Designing a nanobody against an ABC transporter ATP-binding protein

An aspartate on a helix offers a negative charge beside a patch of prolines and leucines. This is the site our nanobody faces on its target, an ABC transporter ATP-binding protein. The structures and binding effects here are all computed, and only experiments could confirm them.

Target sequence: MDNIPKKAAWNKVIELFKGVKIPDAEERVYSYPHELSGGMRQRVMIGMMISREPSLIIADEPTTALDVTIQAQIIKLLSELRDTLETSILLITHDFGVVAELADRIAVMYAGKIVEMGDVYQIFENPLHPYTGMLIDALPRITKREGRLKEIPGSVPNLVNPPLGCRFHPRCPLKKEICNIKEPSLVEIEKGHFVACHLYGG

Starting nanobody: QVQLVESGGGLVQPGRSLRLSCAASGYGRRRWFMAWYRQAPGKQRELVASIVYGSVTNYADSVKGRFTISRDNGKNTVYLQMNSLKPEDTAVYYCNVISRDYWGQGTQVTVSS

Predicted structure:
């Protein structure tokens, strides 16, 4: 009793492997998981997700724990899928390099609040919030070394008892007295570019 | 390597004016967050004025209306125009880019009768 649906299912798996650029797809479908590299396992996972033909993919830290070479391959794959699919991608990451490669629009969050929002060009070329500016300045590929880079001093606050006013103010090098008192509103500085910061009247 | 050189300080009488300059070199396109700080003897360094992207300016309450921060992007220079100076403005004045852990020697401003 051979089942034609069983053979068609194998061909479908081979097509998925080819779609996510796994080399030697016809041989690799017989591989055990431990025989696949970390990058190949990630490609299999992405292939399985897109086989469901979703309207939205939520990618939560998809390159965390990968070395930089495999990370670049996964970023390239996600970019190709974004360009060829009718599927939207919501990317959640702490890695601004990944964001620069994949995102059309960005929301920058700090301590549970959106502090800045805009398109990829606005955020990377014209950051408005001190937190955003400092994060982008910390990226090694965006700058040549111009002296000692400053880590953002302090730590993310306890959200059970958050700081009054602007949650970033204890760590902000440009803080004003009002930042300790009143939470800034999210204001539009140019079309599609918003910031929650008292420096801009928020 | 980033270099920030402050100048224009001196000894002046109350009510007079000074103009401080900060020449930046080695700090290319990262100049959009620049600030003046001051430190009086025995006190902590405090923010005086900042200029951010889009030429938006902000001031400490103690200097509003008297001090004006500006920049000349063609010369890569930031200025602090200090009018109606008071003895309380006596301090060493520093300029800084907020993303760099670098402080120069500053420029001394002394306001004394």
């Amino acid at each position: 009793m051979d089942n034609i649906p069983k053979k068609a299912a194998w061909n479908k798996v081979i097509e998925l492997f080819k779609g996510v650029k796994i080399p030697d797809a016809e041989e690799r479908v017989y591989s055990y998981p431990h025989e696949l590299s970390g990058g190949m396992r990630q490609r299999v996972m992405i292939g399985m997700m897109i086989s469901r033909e979703p309207s939205l993919i939520i990618a939560d830290e998809p390159t965390t724990a990968l070395d930089v070479t495999i990370q670049a391959q996964i970023i390239k794959l996600l970019s190709e899928l974004r360009d060829t699919l009718e599927t939207s991608i919501l990317l959640i990451t702490h890695d601004f390099g990944v964001v620069a490669e994949l995102a059309d629009r960005i929301a920058v969050m700090y301590a549970g609040k959106i502090v800045e929002m805009g398109d990829v060009y606005q955020i990377f070329e014209n950051p408005l919030h001190p937190y955003t500016g400092m994060l982008i300045d910390a990226l090694p590929r965006i700058t040549k070394r111009e002296g000692r880079l400053k880590e953002i001093p302090g730590s993310v606050p306890n959200l059970v008892n958050p700081p009054l006013g602007c949650r970033f103010h204890p760590r902000c090098p440009l803080k004003k007295e009002i930042c300790n008192i009143k939470e800034p509103s999210l204001v539009e500085i140019e079309k599609g570019h918003f910031v929650a910061c008292h420096l801009y009247g928020g | 390597q980033v270099q920030l050189v402050e100048s224009g300080g001196g000894l002046v009488q109350p009510g007079r004016s000074l103009r401080l300059s900060c020449a930046a070199s080695g700090y290319g396109r990262r100049r959009w967050f620049m600030a003046w700080y001051r430190q009086a003897p025995g006190k902590q360094r405090e923010l005086v004025a900042s200029i951010v992207y889009g030429s938006v300016t902000n001031y400490a309450d103690s200097v509003k209306g008297r001090f004006t921060i500006s920049r000349d992007n063609g010369k890569n220079t930031v200025y602090l125009q200090m009018n109606s100076l008071k003895p309380e403005d006596t301090a060493v004045y520093y300029c800084n880019v907020i993303s760099r852990d670098y402080w120069g020697q500053g420029t001394q401003v002394t306001v004394s009768s």

Numbering is sequential along each chain, not by antibody convention. The aspartate is the target's Asp137, initially met by the binder's Arg30 and Ser99. The binding loops, CDR1, CDR2 and CDR3, cover nearby nonpolar residues, including the target's Pro130, Leu174 and Tyr200. Each variant builds on the best design so far. Mutated residues are always the binder's, and their partners the target's.

We begin in CDR1 with Gly28 to Thr and Arg30 to Thr. The glycine has no steady partner, while the arginine forms a salt bridge with Asp137. In this variant, predicted recognition of the target improves, and both mutations are kept. Thr28 hydrogen bonds to Glu146, and although Thr30 makes no lasting contact, the binder's Tyr27 now engages Asp137. The new bonds plausibly outweigh the lost bridge, but neither mutation can be credited alone.

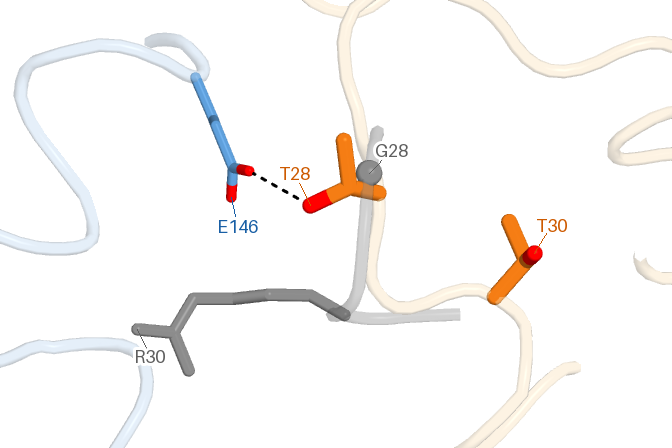
Arg30 to Thr and Gly28 to Thr near Glu146, with old side chains gray, new ones orange and target residues blue. The close-ups each come from a single predicted structure, whose polar contacts are dashed; the discussion ignores those that don't recur across predictions.

Next, Thr28 to Ile joins three CDR3 mutations: Ile98 to Asn, Ser99 to Leu and Arg100 to Leu. Thr28 bonds to Glu146, Ser99 to Asp137 and Arg100 to both, while Ile98 lies against Pro130, Met134, Pro173 and Leu174. Carrying these, the binder is predicted to bind far worse than the best design so far, and cannot be placed reliably. Nonpolar side chains facing acids, and a polar one facing a greasy patch, probably mismatch both surfaces.

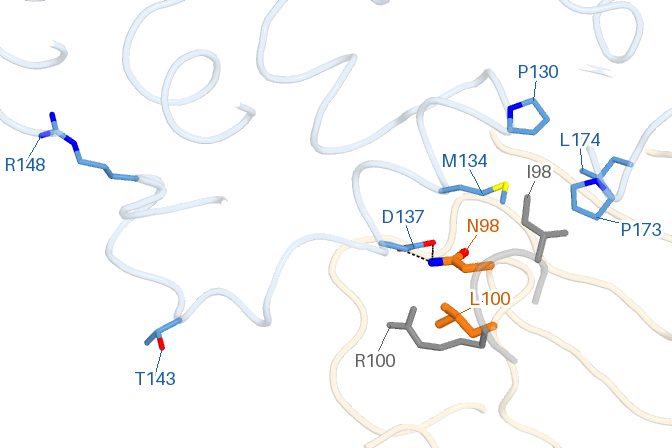
Arg100 to Leu and Ile98 to Asn near Pro130, Met134 and Asp137.

Another variant combines Tyr27 to Asn, Arg31 to Asn, Val56 to Lys and Arg100 to Phe. Tyr27 bonds to Asp137, Arg31 to Glu125 and Asn126, and Arg100 to Asp137 and Glu146, while CDR2's Val56 touches Tyr200. With these mutations, the modelled hold on the target loosens sharply. No dependable complex emerges, perhaps because several acids lose partners at once.

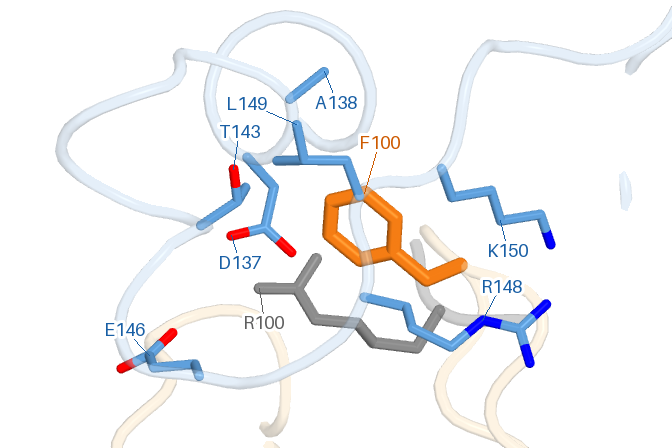
Arg100 to Phe near Asp137, Glu146 and Arg148.

Then come Trp32 to Leu, Val52 to Met, Tyr53 to Phe and Ser99 to His. Trp32 spans Glu125, Pro127, Gly133 and Ile136, Val52 meets Tyr200, Tyr53 touches Asn126 and Leu128, and Ser99 bonds to Asp137. Predicted recognition is much poorer, with the binder's position uncertain. One suspect is the leucine, which cannot copy tryptophan's breadth or its hydrogen bond to the Glu125 backbone.

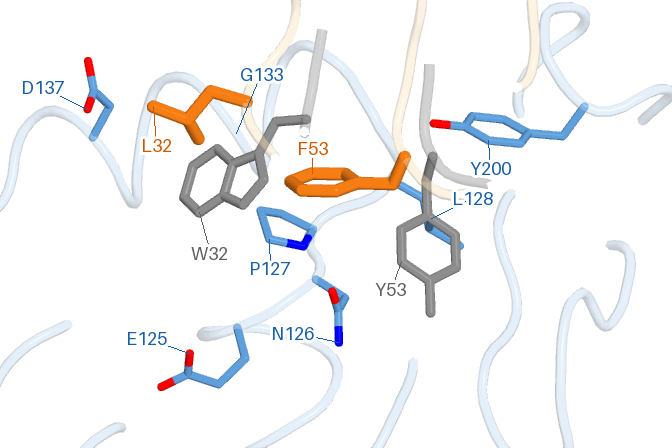
Tyr53 to Phe and Trp32 to Leu near Glu125, Pro127 and Leu128.

Tyr27 to Leu is paired with Asn58 to Arg. The tyrosine bonds to Asp137, and the asparagine, in CDR2, to Lys176 and the Leu199 backbone. The binder is expected to bind far worse, and finds no convincing placement. An arginine beside Lys176 may bring repulsion where a neutral amide fitted.

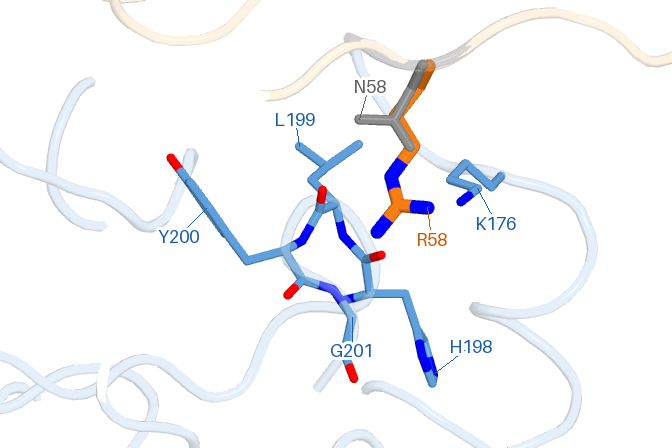
Asn58 to Arg near Lys176 and Leu199.

Gly54 to Arg changes a CDR2 residue with no regular partner. The predicted hold tightens, and this becomes the best design so far. Arg54 forms a salt bridge with Glu190, although Arg100 loses its bond to the Glu146 backbone. The long, positive side chain likely helps by reaching an acid that glycine could not.

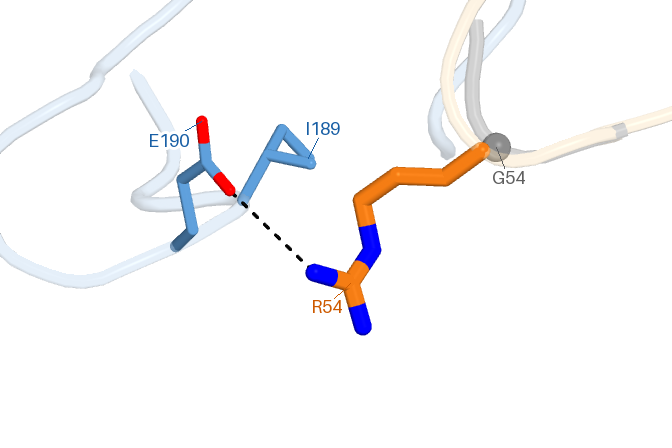
Gly54 to Arg near Ile189 and Glu190.

The next set is Ser50 to Ala, Val52 to Asp, Tyr53 to Phe and Ile98 to Pro. Ser50 and Ile98 touch Leu174, Val52 touches Tyr200, and Tyr53 now bonds to Glu190. Computed recognition is far poorer, leaving no trustworthy arrangement to inspect. Pressing a charge against Tyr200 could be costly, as could a proline's constraint on CDR3.

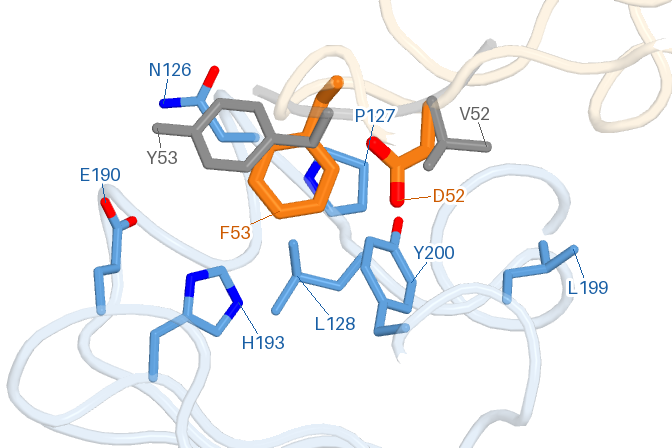
Tyr53 to Phe and Val52 to Asp near Leu128, Glu190 and Tyr200.

Tyr27 to Asn returns with Arg31 to Tyr, Ser50 to Val and Val52 to Trp. The original residues contact Asp137, Glu125, Leu174 and Tyr200, respectively. This binder is predicted to bind much worse. It shifts on the target, with Trp52 against Pro127, Leu128, Gly133 and Leu174, Val50 on Pro173, Tyr31 on Asp137 and Asn27 unengaged. The binder's Arg29 loses a salt bridge with Asp137. The bulky tryptophan may be forcing a poorer fit.

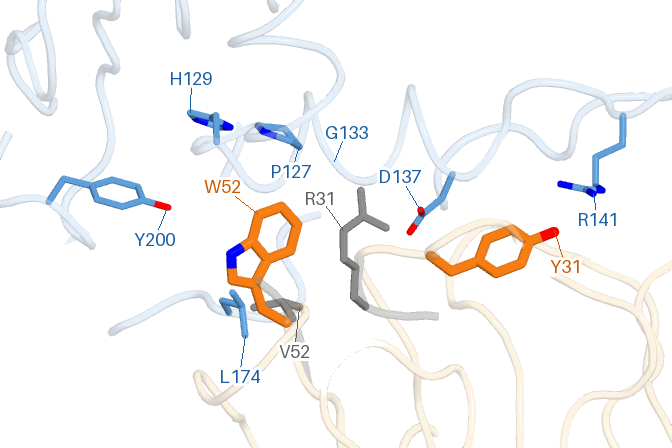
Val52 to Trp and Arg31 to Tyr near Pro127, Asp137 and Leu174.

Ser50 to Arg alone replaces a small residue resting on Leu174. The modelled hold loosens greatly, and the binder has no clear seat. There is probably too little room for a large, charged side chain against this leucine.

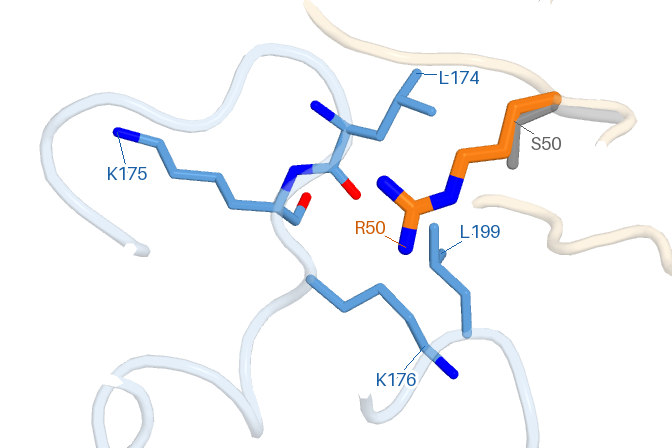
Ser50 to Arg near Leu174 and Lys176.

Tyr53 to Ser replaces a ring that covers Asn126 and Leu128 and bonds to Glu190. Predicted recognition is poorer than in the best design so far. The serine only grazes Asn126, Leu128 and Tyr200, and the binder's Arg29 and Arg31 lose their salt bridges. Weaker packing on Leu128 may let the neighboring loop drift.

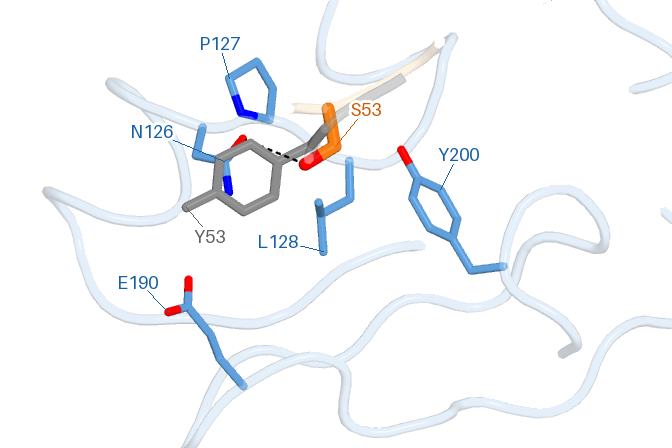
Tyr53 to Ser near Asn126, Leu128 and Glu190.

Now Arg31 to Lys accompanies Ile98 to Gln, Arg100 to Lys and Tyr102 to Phe. Arg31 pairs with Glu125, Ile98 touches Pro173 and Leu174, Arg100 has no steady partner at this stage, and Tyr102 bonds to the Glu146 backbone. The binder is expected to bind far worse, with no reliable docking. Three swaps are conservative, so suspicion falls on the polar glutamine facing a nonpolar patch.

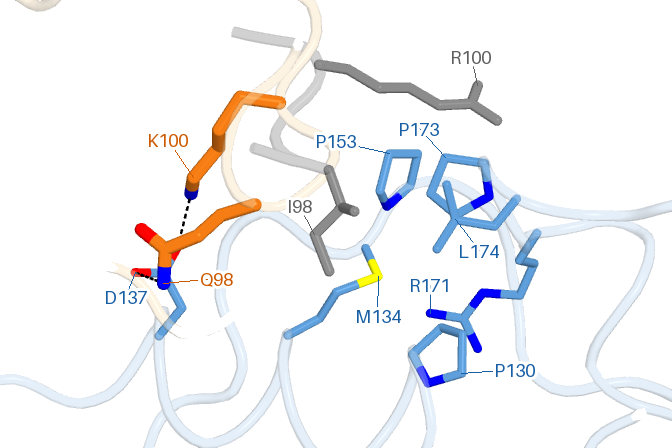
Ile98 to Gln and Arg100 to Lys near Asp137, Pro173 and Leu174.

Tyr27 to Phe comes with Tyr53 to Pro, Arg100 to Trp and Tyr102 to Asp. The tyrosines bond to Asp137, Glu190 and the Glu146 backbone, respectively, while Arg100 is unengaged. The predicted hold tightens, and all four are carried forward. Trp100 lies against Arg148 and Leu149, Pro53 keeps contact with Leu128, Phe27 brushes Glu146, and Asp102 has no stable partner. The binder's Arg31 moves from Glu125 to Asp137, and its Ser99 makes a backbone hydrogen bond with Lys150. A firmer CDR3 grip may explain the gain, though no mutation is isolated.

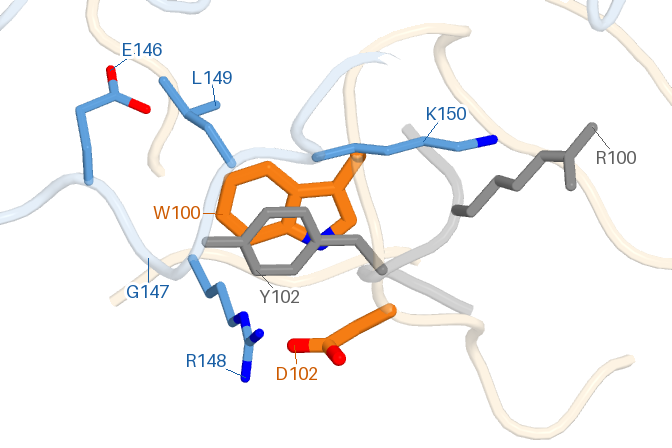
Arg100 to Trp and Tyr102 to Asp near Glu146, Arg148 and Leu149.

Arg29 to Phe, Ala35 to Pro, Ser50 to Leu and Arg54 to Lys follow. The arginines pair with Asp137 and Glu190, respectively, while Ser50 touches Leu174 and Ala35 skims it. Computed recognition is much poorer. Lys54 preserves its salt bridge, and Pro35 and Leu50 both press on Leu174, but Phe29 finds no partner and the binder's Thr28 leaves Glu146. Added packing apparently cannot repay the lost CDR1 bonds.

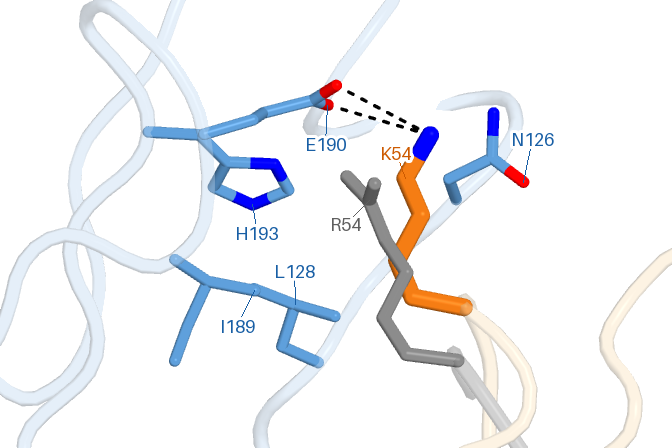
Arg54 to Lys near Ile189, Glu190 and His193.

Pro53 to Val and Val56 to Leu alter the residues touching Leu128 and Tyr200. Carrying both, the binder is predicted to bind far worse. The replacements keep the same partners, yet Thr28, in another loop, loses Glu146. The local contacts do not explain so large a drop.

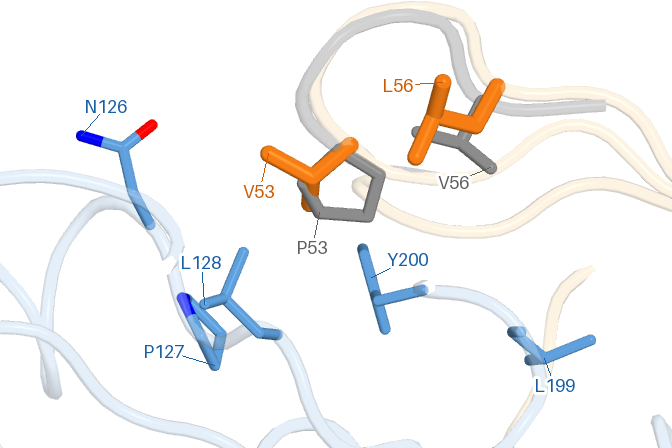
Pro53 to Val and Val56 to Leu near Leu128 and Tyr200.

Arg29 to Leu and Ser99 to Asp change two residues that bond to Asp137. The modelled hold loosens drastically, and the binder's placement becomes doubtful. Removing a positive charge and adding a negative one beside this acid likely turns attraction into repulsion.

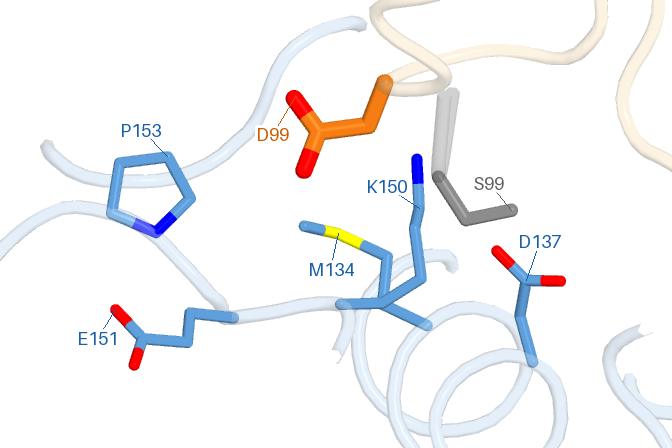
Ser99 to Asp near Asp137 and Lys150.

Ser99 to Asp appears again, with Phe33 to Leu. The serine bonds to Asp137 and the Lys150 backbone, and the CDR1 phenylalanine covers Leu128, His129, Pro130 and Leu174. Predicted recognition is far poorer. The binder shifts, Asp99 pairs with Lys150 instead of Asp137, Leu33 retains only Leu174, and Thr28 loses Glu146. The new salt bridge seems a poor trade for the original fit.

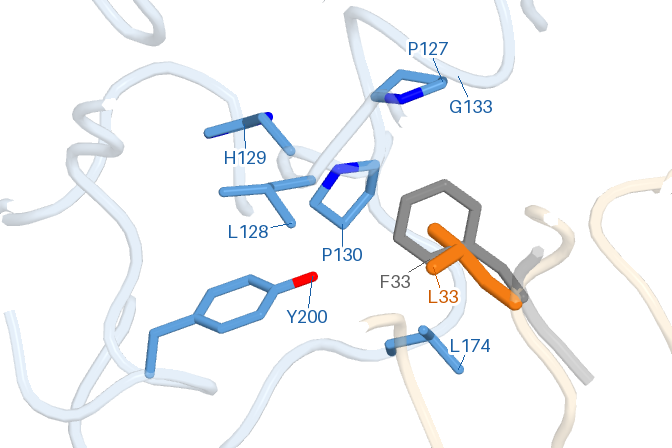
Phe33 to Leu near Leu128, Pro130 and Leu174.

Phe33 to Leu is also tried with Thr28 to Gly, changing the ring over Pro130 and the partner of Glu146. The binder is expected to bind much worse. Both replacements make only glancing contacts, and the binder's Arg29 and Trp32 lose their bonds to Asp137 and the Glu125 backbone. Smaller side chains probably leave CDR1 poorly seated.

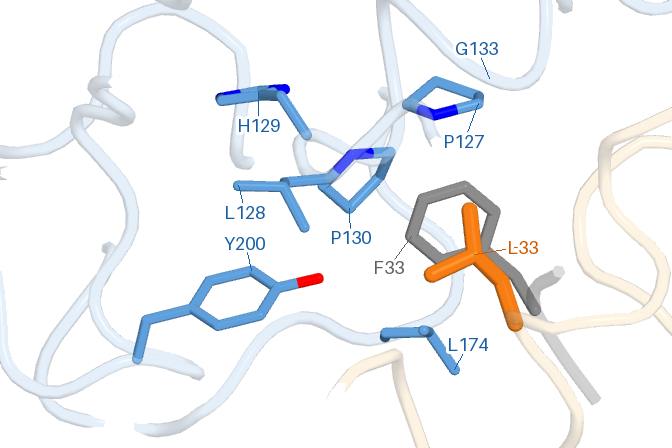
Phe33 to Leu near Leu128, His129 and Pro130.

Another combination is Thr28 to Leu, Phe33 to Tyr, Val56 to Pro and Ile98 to Leu. Thr28 bonds to Glu146, Val56 touches Tyr200, and Phe33 and Ile98 share Pro130. The predicted hold loosens greatly. Pro56 and Leu98 keep their partners and Tyr33 bonds to the backbone of Pro127 and Leu128, but the binder shifts, Leu28 is unengaged, and Arg29 and Arg31 both lose Asp137. Those lost polar anchors probably outweigh the new bonds.

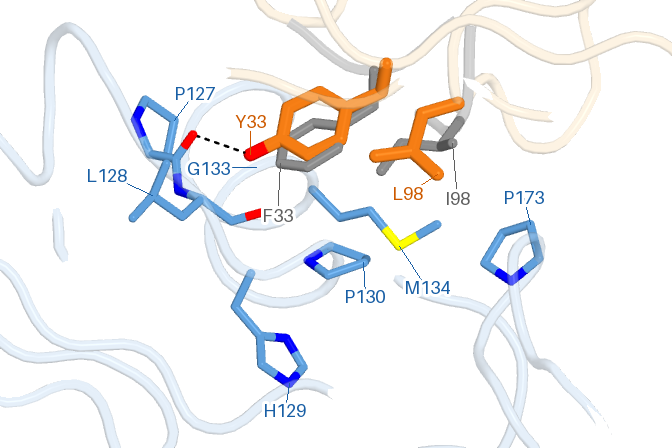
Phe33 to Tyr and Ile98 to Leu near Leu128, Pro130 and Met134.

The best design overall carries Phe27, Thr28, Thr30, Pro53, Arg54, Trp100 and Asp102. It is predicted to bind far better than the starting nanobody, with moderate confidence in the modelled interface.

Final sequence: QVQLVESGGGLVQPGRSLRLSCAASGFTRTRWFMAWYRQAPGKQRELVASIVPRSVTNYADSVKGRFTISRDNGKNTVYLQMNSLKPEDTAVYYCNVISWDDWGQGTQVTVSS

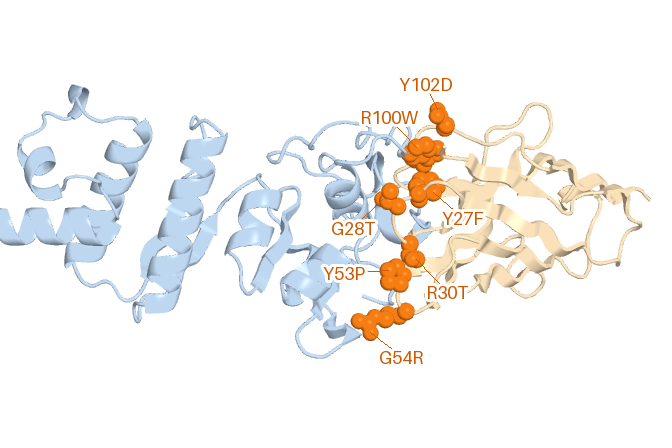
The final complex, with the target pale blue, the binder pale orange and side chains that differ from the start as orange spheres.

The predictions favor positive or hydrogen-bonding partners for this target's acids: the binder's Arg29, Arg31 and Ser99 at Asp137, Thr28 at Glu146, and Arg54 at Glu190. Nearby, the binder's neutral Asn58 suits Lys176, and its Asp101 pairs with Arg148.

They also favor closely fitted packing. On the binder, that means broad rings at Trp32 and Phe33 over the target's Pro127 to Pro130 stretch, Trp100 against Arg148 and Leu149, and nonpolar Ile98 against Pro130, Met134 and Pro173. Compact side chains suit the rest, with Ser50 at Leu174, Pro53 at Leu128, and Val52 and Val56 at Tyr200.

The predictions argue against a large, charged residue at binder position 50 and against serine at 53, both tested alone. Less directly, since these come from combined mutations, they discourage an acid at 99, a polar residue at 98, smaller side chains at 32 or 33, and changes that pull CDR1 away from Asp137 and Glu146.